# Design review: a nanobody against a Burkholderia gladioli XRE family regulator

The target, an XRE family transcriptional regulator from Burkholderia gladioli (possibly a single domain of it): MVRNCAFLESALARLEQDKGYLRQVAADSGVPYSTLSKLTARCVTNPHVETVQALHDYYDARDRGEFAVPGVPPHY

The starting design, a nanobody (VHH) of 118 residues: QVQLVESGGGLVQPGGSLRLSCAASGFSIRNFDMNWYRQVPGQGLEWVTSIDDEGDTLYADSVKGRFTVSRDNPKSTVSLQMNSLKPEDTGVYYCMAQSVDDPYDVHWGQGTQVTVSS

The two are predicted to dock like this:
């Protein structure tokens, strides 16, 4: 399942960038927060294909500007 | 009015410890995930650790085993115990709260300076 490993790993790499914003990712992607939390903690090694697909669809849509990117401190 | 205020920053020698506190006012942290970020000189904003509304924690690899985050919901405070501090831990530490019920309801503190210098 080499293709499935690359598909999962690319989604996880994006999710790692958003660890402080998992609630926003959950709301926008439709993936439950508890699922995202376990993925980032590496507690789940073989998630459902629907979950990984939902993350890919979310990040593709966010890259097209359809969702807000995570924010920064107001005085940053 | 909603406010987060960090405290406990300061100057410490390498290998030392500091305990940061984040006090919330104007809202209950019970339904919020609480986060610590830092801005390291010459770099952007870096996520450090999170503690969700149920008390589950996540840590950046660079701090795992050295930092411990905790929350006290009755006191509306979050703490960050920082042990075995290194010069690369130097930065401005920000507390951030994100609502479980409305993830766009986000509050930031003004930051507290941590300096680790030999």
């Amino acid at each position: 399942m080499v293709r499935n490993c690359a598909f999962l790993e690319s989604a996880l790499a994006r999710l790692e960038q958003d660890k402080g914003y998992l609630r926003q990712v959950a709301a926008d992607s439709g993936v439950p927060y508890s699922t995202l939390s376990k993925l980032t903690a590496r507690c789940v090694t073989n998630p459902h294909v629907e979950t990984v697909q939902a993350l890919h669809d979310y990040y593709d849509a966010r890259d097209r500007g359809e969702f807000a990117v995570p924010g920064v401190p107001p005085h940053y | 009015q909603v406010q987060l205020v960090e405290s406990g920053g300061g100057l410490v020698q390498p290998g030392g410890s500091l305990r940061l506190s984040c006090a919330a006012s104007g809202f209950s942290i019970r339904n919020f995930d609480m986060n610590w970020y830092r801005q390291v000189p010459g770099q952007g904003l870096e996520w450090v650790t999170s503690i969700d509304d149920e008390g589950d924690t996540l840590y950046a690899d660079s701090v795992k085993g050295r930092f411990t985050v905790s929350r006290d919901n009755p006191k509306s405070t979050v703490s960050l115990q920082m042990n075995s501090l290194k010069p690369e831990d130097t930065g401005v530490y920000y507390c951030m709260a994100q609502s479980v019920d409305d993830p766009y309801d986000v509050h930031w503190g003004q930051g507290t300076q941590v300096t680790v210098s030999s």

## The site

All structures and binding outcomes here are computed predictions, with no experimental measurement behind them. Residues are numbered sequentially along each chain, without an antibody numbering scheme.

The site includes the target's K19, G20 and Y21 in a loop, its helical R23, Q24, D28 and Y33, and its tail from V72 to Y76. In the starting design, the binder's D33 and D53 form salt bridges with target R23, and its D52 hydrogen bonds to target Y33. CDR3 lies across the target's Y21, R23 and Q24, while the framework holds the tail.

Each variant is compared with its parent, the best design so far. Replacements are always in the binder.

## CDR1 and CDR3 around R23

D33H versus the parent, here the starting design: predicted binding is far weaker. The binder's D33, in CDR1, packs against target R23 and pairs with its positive charge. Histidine is bulkier and mostly neutral, and the model finds no reliable way to seat this variant. Loss of the salt bridge is a likely cause.

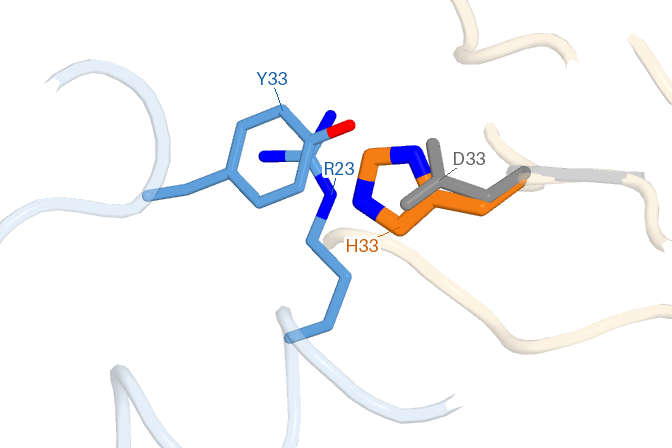
D33H overlaid on the parent's pose near target R23 and Y33, with the old side chain gray, the new one orange and target residues blue. In every panel, a dashed line is a polar contact in that particular model; the description keeps to bonds found in a majority of the models.

With S99T, predicted binding appears diminished. The binder's S99, in CDR3, only grazes target R23, yet the threonine variant has no dependable pose. The contacts do not explain this, although a branched side chain could alter the loop's shape.

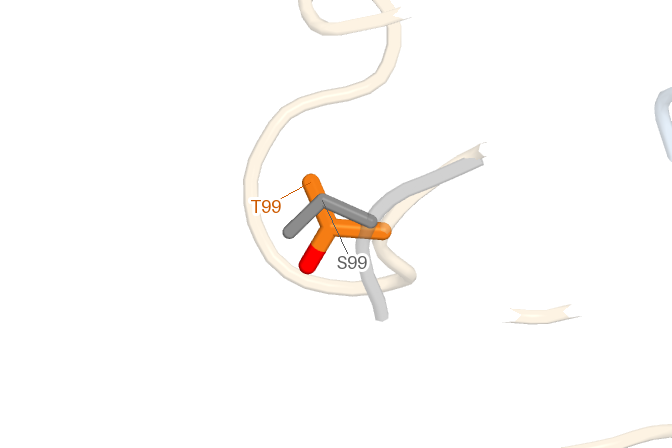
S99T overlaid on the parent's pose, with no target residue near enough to draw.

Variant Q98L behaves as an improved binder in the model and becomes the parent. Glutamine at this CDR3 position packs against target Y21 and R23, whereas leucine, in this structure, keeps only Y21. The gain probably reflects a better chemical match, since leucine can lie against an aromatic ring without burying a polar amide.

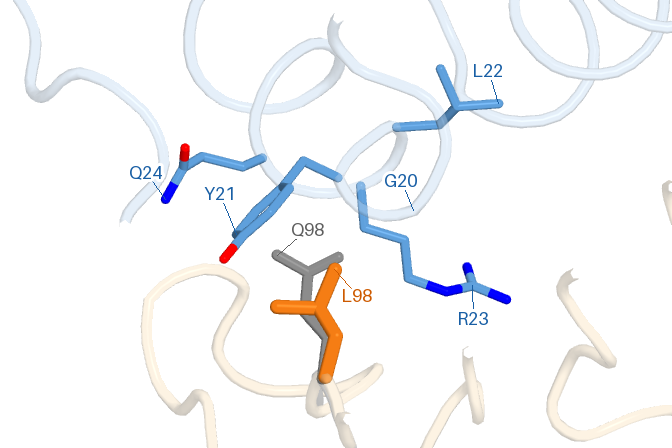
Q98L beside the target stretch from G20 to Q24.

D33Y with S50K, against the new parent: far weaker in the prediction, with no trustworthy pose. Tyrosine removes the salt bridge to target R23. Lysine puts a long, positive side chain in CDR2, where serine only brushes target G20. Either could disrupt a site bearing lysine and arginine, and their effects cannot be separated.

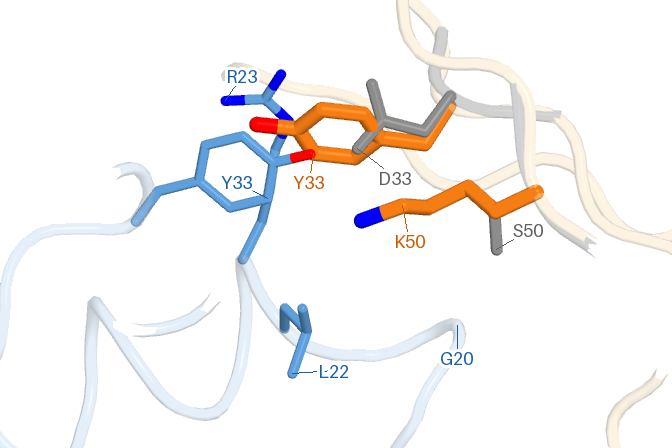
D33Y and S50K overlaid on the parent's pose, near target G20, L22, R23 and Y33.

In the presence of D33T, modelled binding appears greatly diminished, and the pose is again uncertain. Threonine is close to aspartate in size and can hydrogen bond, but it has no charge to offer target R23. A small polar side chain therefore seems insufficient here.

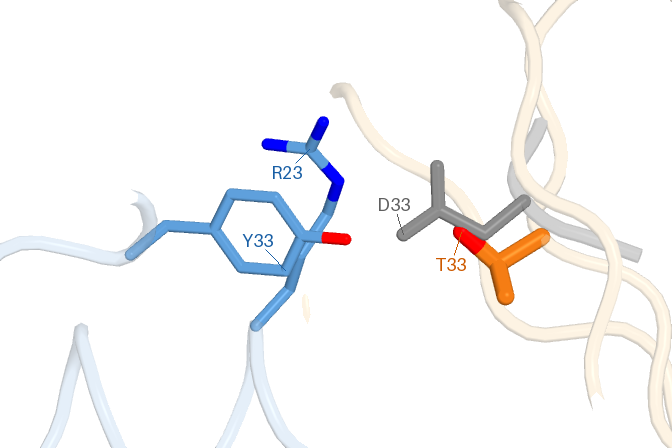
D33T with target R23 and Y33.

Variant F32L is predicted to bind about as well as the parent, which is retained. Neither side chain at this CDR1 position makes lasting contact with the target. Packing is lost between binder N35 and target G20, and between binder P103 and target A27, at no evident net cost.

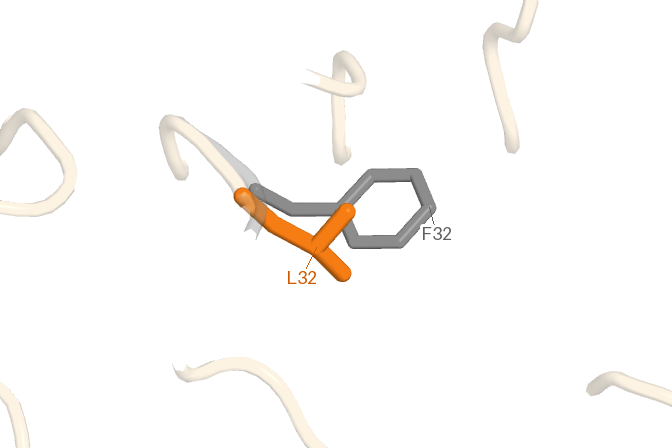
F32L, with no target residue within drawing range.

## The flanks at D28 and L22

D102N with Y104H, versus the parent: predicted binding is stronger, and both CDR3 replacements are carried forward. Position 102 makes no steady target contact as either residue. Histidine at 104 does what tyrosine did, packing on target Q24 and hydrogen bonding to target D28. In the framework, binder L45 gains packing on target V72.

The smaller ring may fit better, or removing a negative charge may help a loop that approaches an acidic target residue. This variant cannot assign the credit to either replacement.

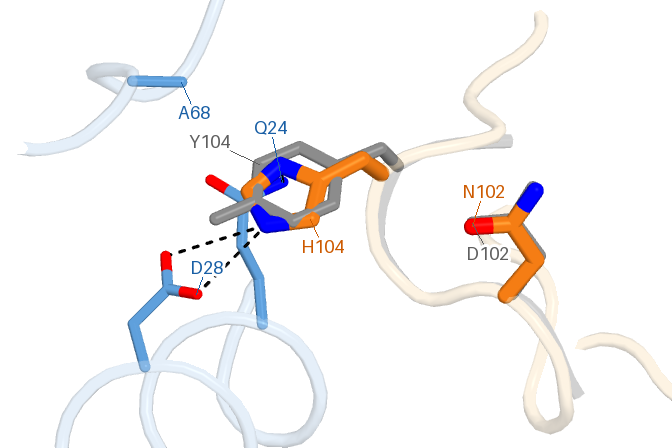
Y104H and D102N, with target Q24, D28 and A68.

With L58M, computed binding appears enhanced, and the variant becomes the parent. By this stage the CDR2 leucine only skims the target's L22, T40 and A41, while methionine packs against L22. Its longer, unbranched side chain plausibly reaches a hydrophobic surface that leucine cannot cover well.

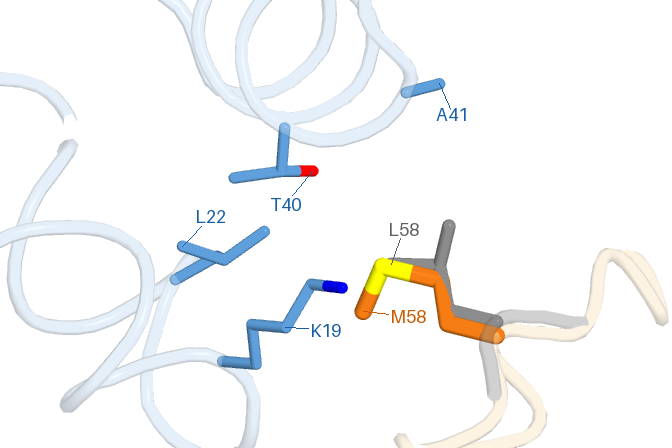
L58M among target K19, L22, T40 and A41.

## The K19–R23 stretch and the binder loops around it

The variant carrying D33E and L98K behaves as a severely compromised binder in the model, which cannot place it with confidence. Glutamate keeps the charge that pairs with target R23 but extends it by one carbon. Lysine replaces a leucine that now packs on both target Y21 and R23, bringing a positive charge close to the arginine. Altered reach and charge repulsion are both plausible causes, so glutamate alone remains untested.

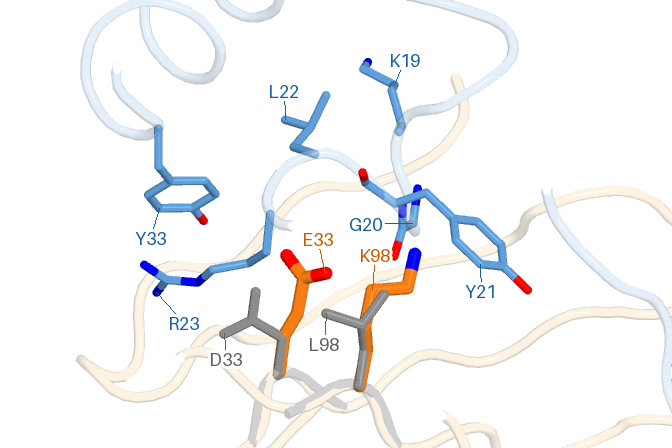
L98K and D33E overlaid on the parent's pose, with target K19 through R23 and Y33.

Y59W versus the parent: equivalent in predicted binding, and not adopted. Both aromatic side chains at this CDR2 position make only glancing contact with target K19, so the larger ring seems to find nothing more to pack against.

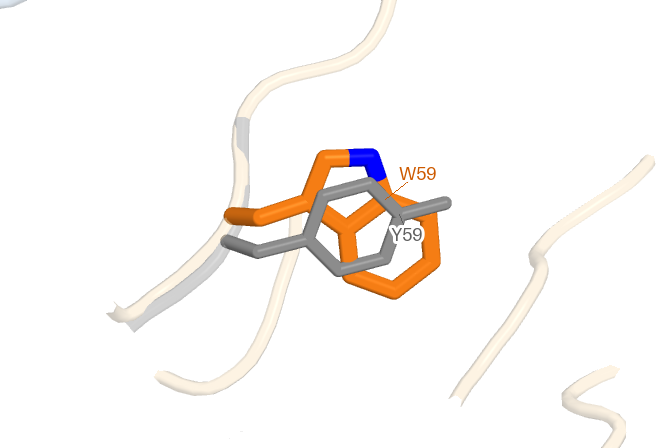
Y59W, with no target residue close enough to show.

In the presence of S28T and L98Q, predicted binding appears diminished. Binder position 28, in CDR1, has no steady target contact before or after. The restored glutamine packs on target Y21 and R23 and adds a hydrogen bond to the R23 backbone, and binder Y37 gains packing on target Y21.

However, binder L45 loses target V72, and binder P103 loses a backbone hydrogen bond to target Q24. The earlier Q98L result makes glutamine the likelier cause, though S28T is not isolated. An added hydrogen bond does not guarantee a better design.

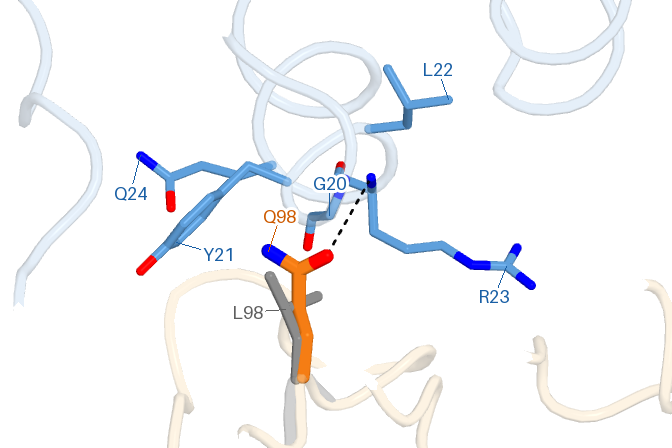
L98Q with target G20, Y21, L22, R23 and Q24.

Variant D33K is predicted to be a much poorer binder and has no reliable pose. It replaces the acidic partner of target R23 with a like charge. Repulsion may contribute, but the equally large setbacks with histidine and threonine point to the missing salt bridge as the shared cause.

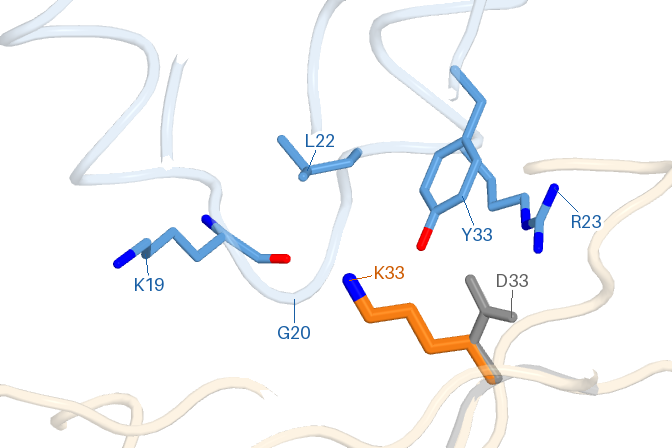
D33K overlaid on the parent's pose, near target K19, G20, L22, R23 and Y33.

N31D against the parent: predicted binding is about the same, and the parent stays. Neither residue at this CDR1 position holds a contact with the target. An extra acid apparently brings little unless it sits where it can meet a basic side chain.

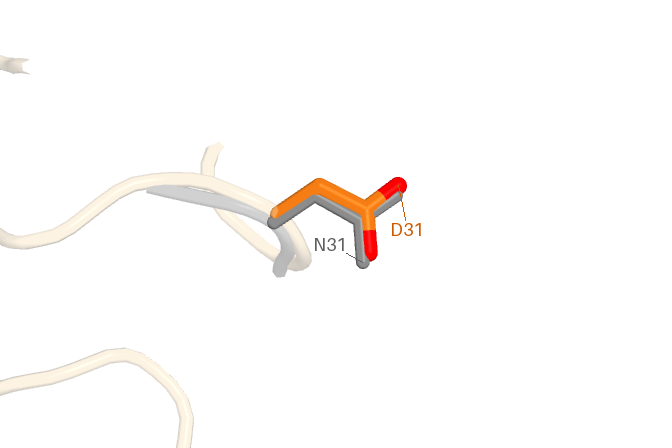
N31D, with no target residue near enough to appear.

With M96W, modelled binding appears sharply diminished, and no convincing pose emerges. The binder's M96, at the base of CDR3, packs on target Y21. Methionine can bend to fit beside that ring, whereas the large, rigid indole probably demands more room than is available.

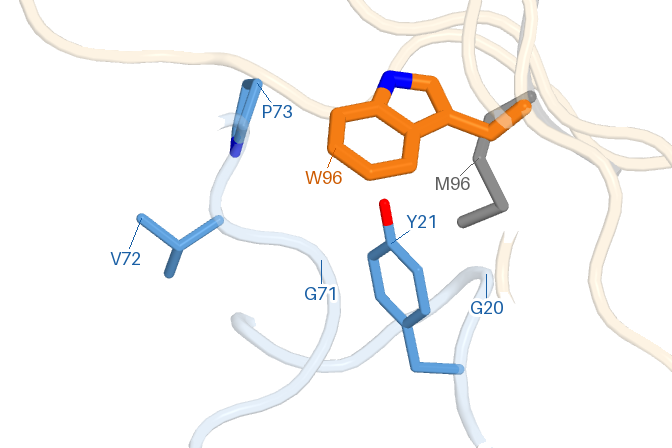
M96W with target G20, Y21, G71, V72 and P73.

## CDR2 beside Y33, CDR3 beside Q24

Variant D52Y behaves as a compromised binder in the prediction. The CDR2 aspartate hydrogen bonds to target Y33, while tyrosine instead bonds to the backbone of target K19 and packs on target L22. Binder N35 and Y37 also gain hydrogen bonds to the target backbone, N35 at G20 and Y37 at Q17 and G20.

In exchange, the binder's D53 loses its salt bridge and its L98 loses packing, both with target R23, and its M58 leaves target L22. The interface appears to shift, and the new contacts seem not to repay those losses.

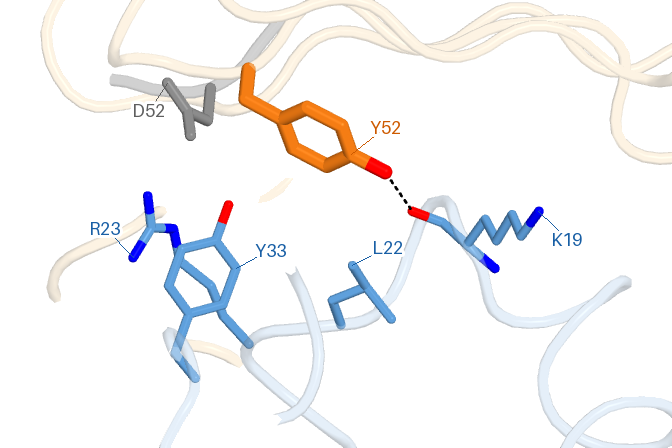
D52Y with target K19, L22, R23 and Y33.

L98Q with H104Y, versus the parent: predicted binding is far weaker. Both restore starting residues, and both keep the same partners: target Y21 and R23 for position 98, and target Q24 and D28 for position 104. As with the previous L98Q variant, binder Y37 gains target Y21 and binder P103 loses its backbone bond to target Q24.

The drop is larger than with S28T and L98Q, which suggests that histidine at 104 contributes in its own right. The direct contacts do not show why.

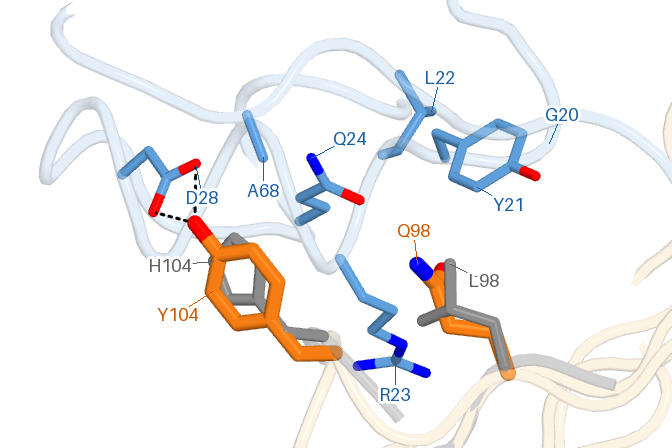
L98Q and H104Y, with target G20 through Q24, D28 and A68.

In the presence of D52M, computed binding appears greatly diminished. Methionine cannot reproduce the aspartate's hydrogen bond and only brushes target Y33. Binder Y37 gains packing and a backbone hydrogen bond at target G20, and binder E54 takes up a salt bridge with target R23.

As with D52Y, the binder's D53 loses R23 and its M58 loses L22. The shared pattern suggests that D52 holds CDR2 in position for its neighbors. Tyrosine may cost less because it makes substitute contacts of its own.

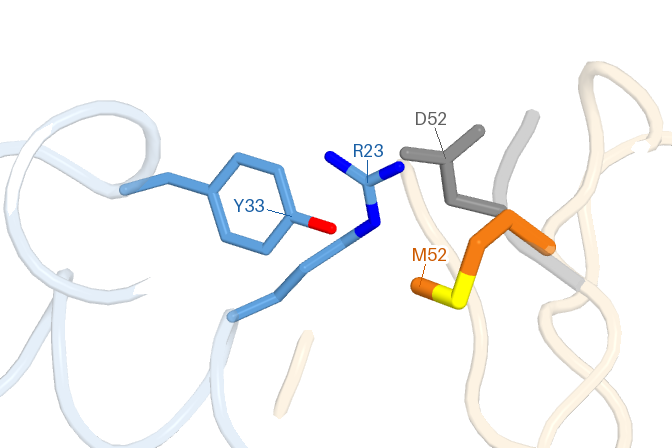
D52M beside target R23 and Y33.

## The final design

The best design is the L58M variant, which also carries Q98L, D102N and Y104H. It is predicted to bind far better than the starting design, with a confidently modelled interface.

Its sequence: QVQLVESGGGLVQPGGSLRLSCAASGFSIRNFDMNWYRQVPGQGLEWVTSIDDEGDTMYADSVKGRFTVSRDNPKSTVSLQMNSLKPEDTGVYYCMALSVDNPHDVHWGQGTQVTVSS

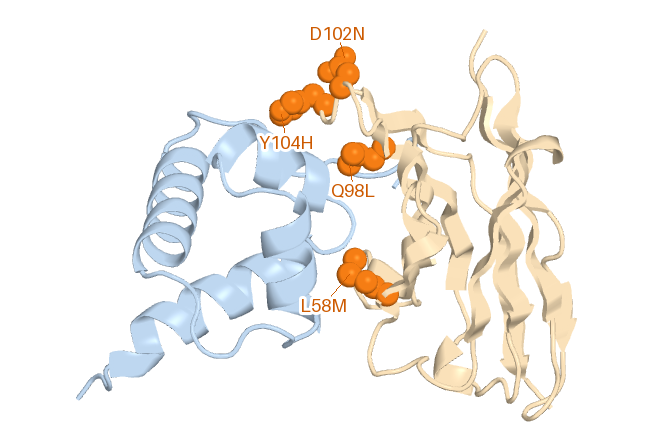
The final complex, with the target pale blue, the binder pale orange and the side chains that differ from the start as orange spheres.

## What this target wants

The predictions favor an acidic setting for target R23, supplied by the binder's D33 and D53, with D52 hydrogen bonding to target Y33. Every variant that replaces D33 fares far worse, although tyrosine and glutamate appear only in pairs. Bulky or hydrophobic side chains at 52 are also disfavored.

Nonpolar side chains of moderate size suit the target's Y21 and L22: binder M96 and L98 on the former, and M58 on the latter. The predictions argue against tryptophan at 96, glutamine at 98 and threonine at 99, and give no support to lysine at 50 or 98. Toward target Q24 and D28, they favor H104 as a compact hydrogen-bonding ring, together with N102, while binder P103 keeps its backbone bond to Q24.

The framework's Q39, L45, Y94 and W108 hold the target's tail, and W47 packs on target K19, but none of these is tested by replacement. Binder positions 31, 32 and 59 tolerate the changes tried without predicted gain. Overall, the predictions favor refining the packing around the three aspartates while preserving their contacts.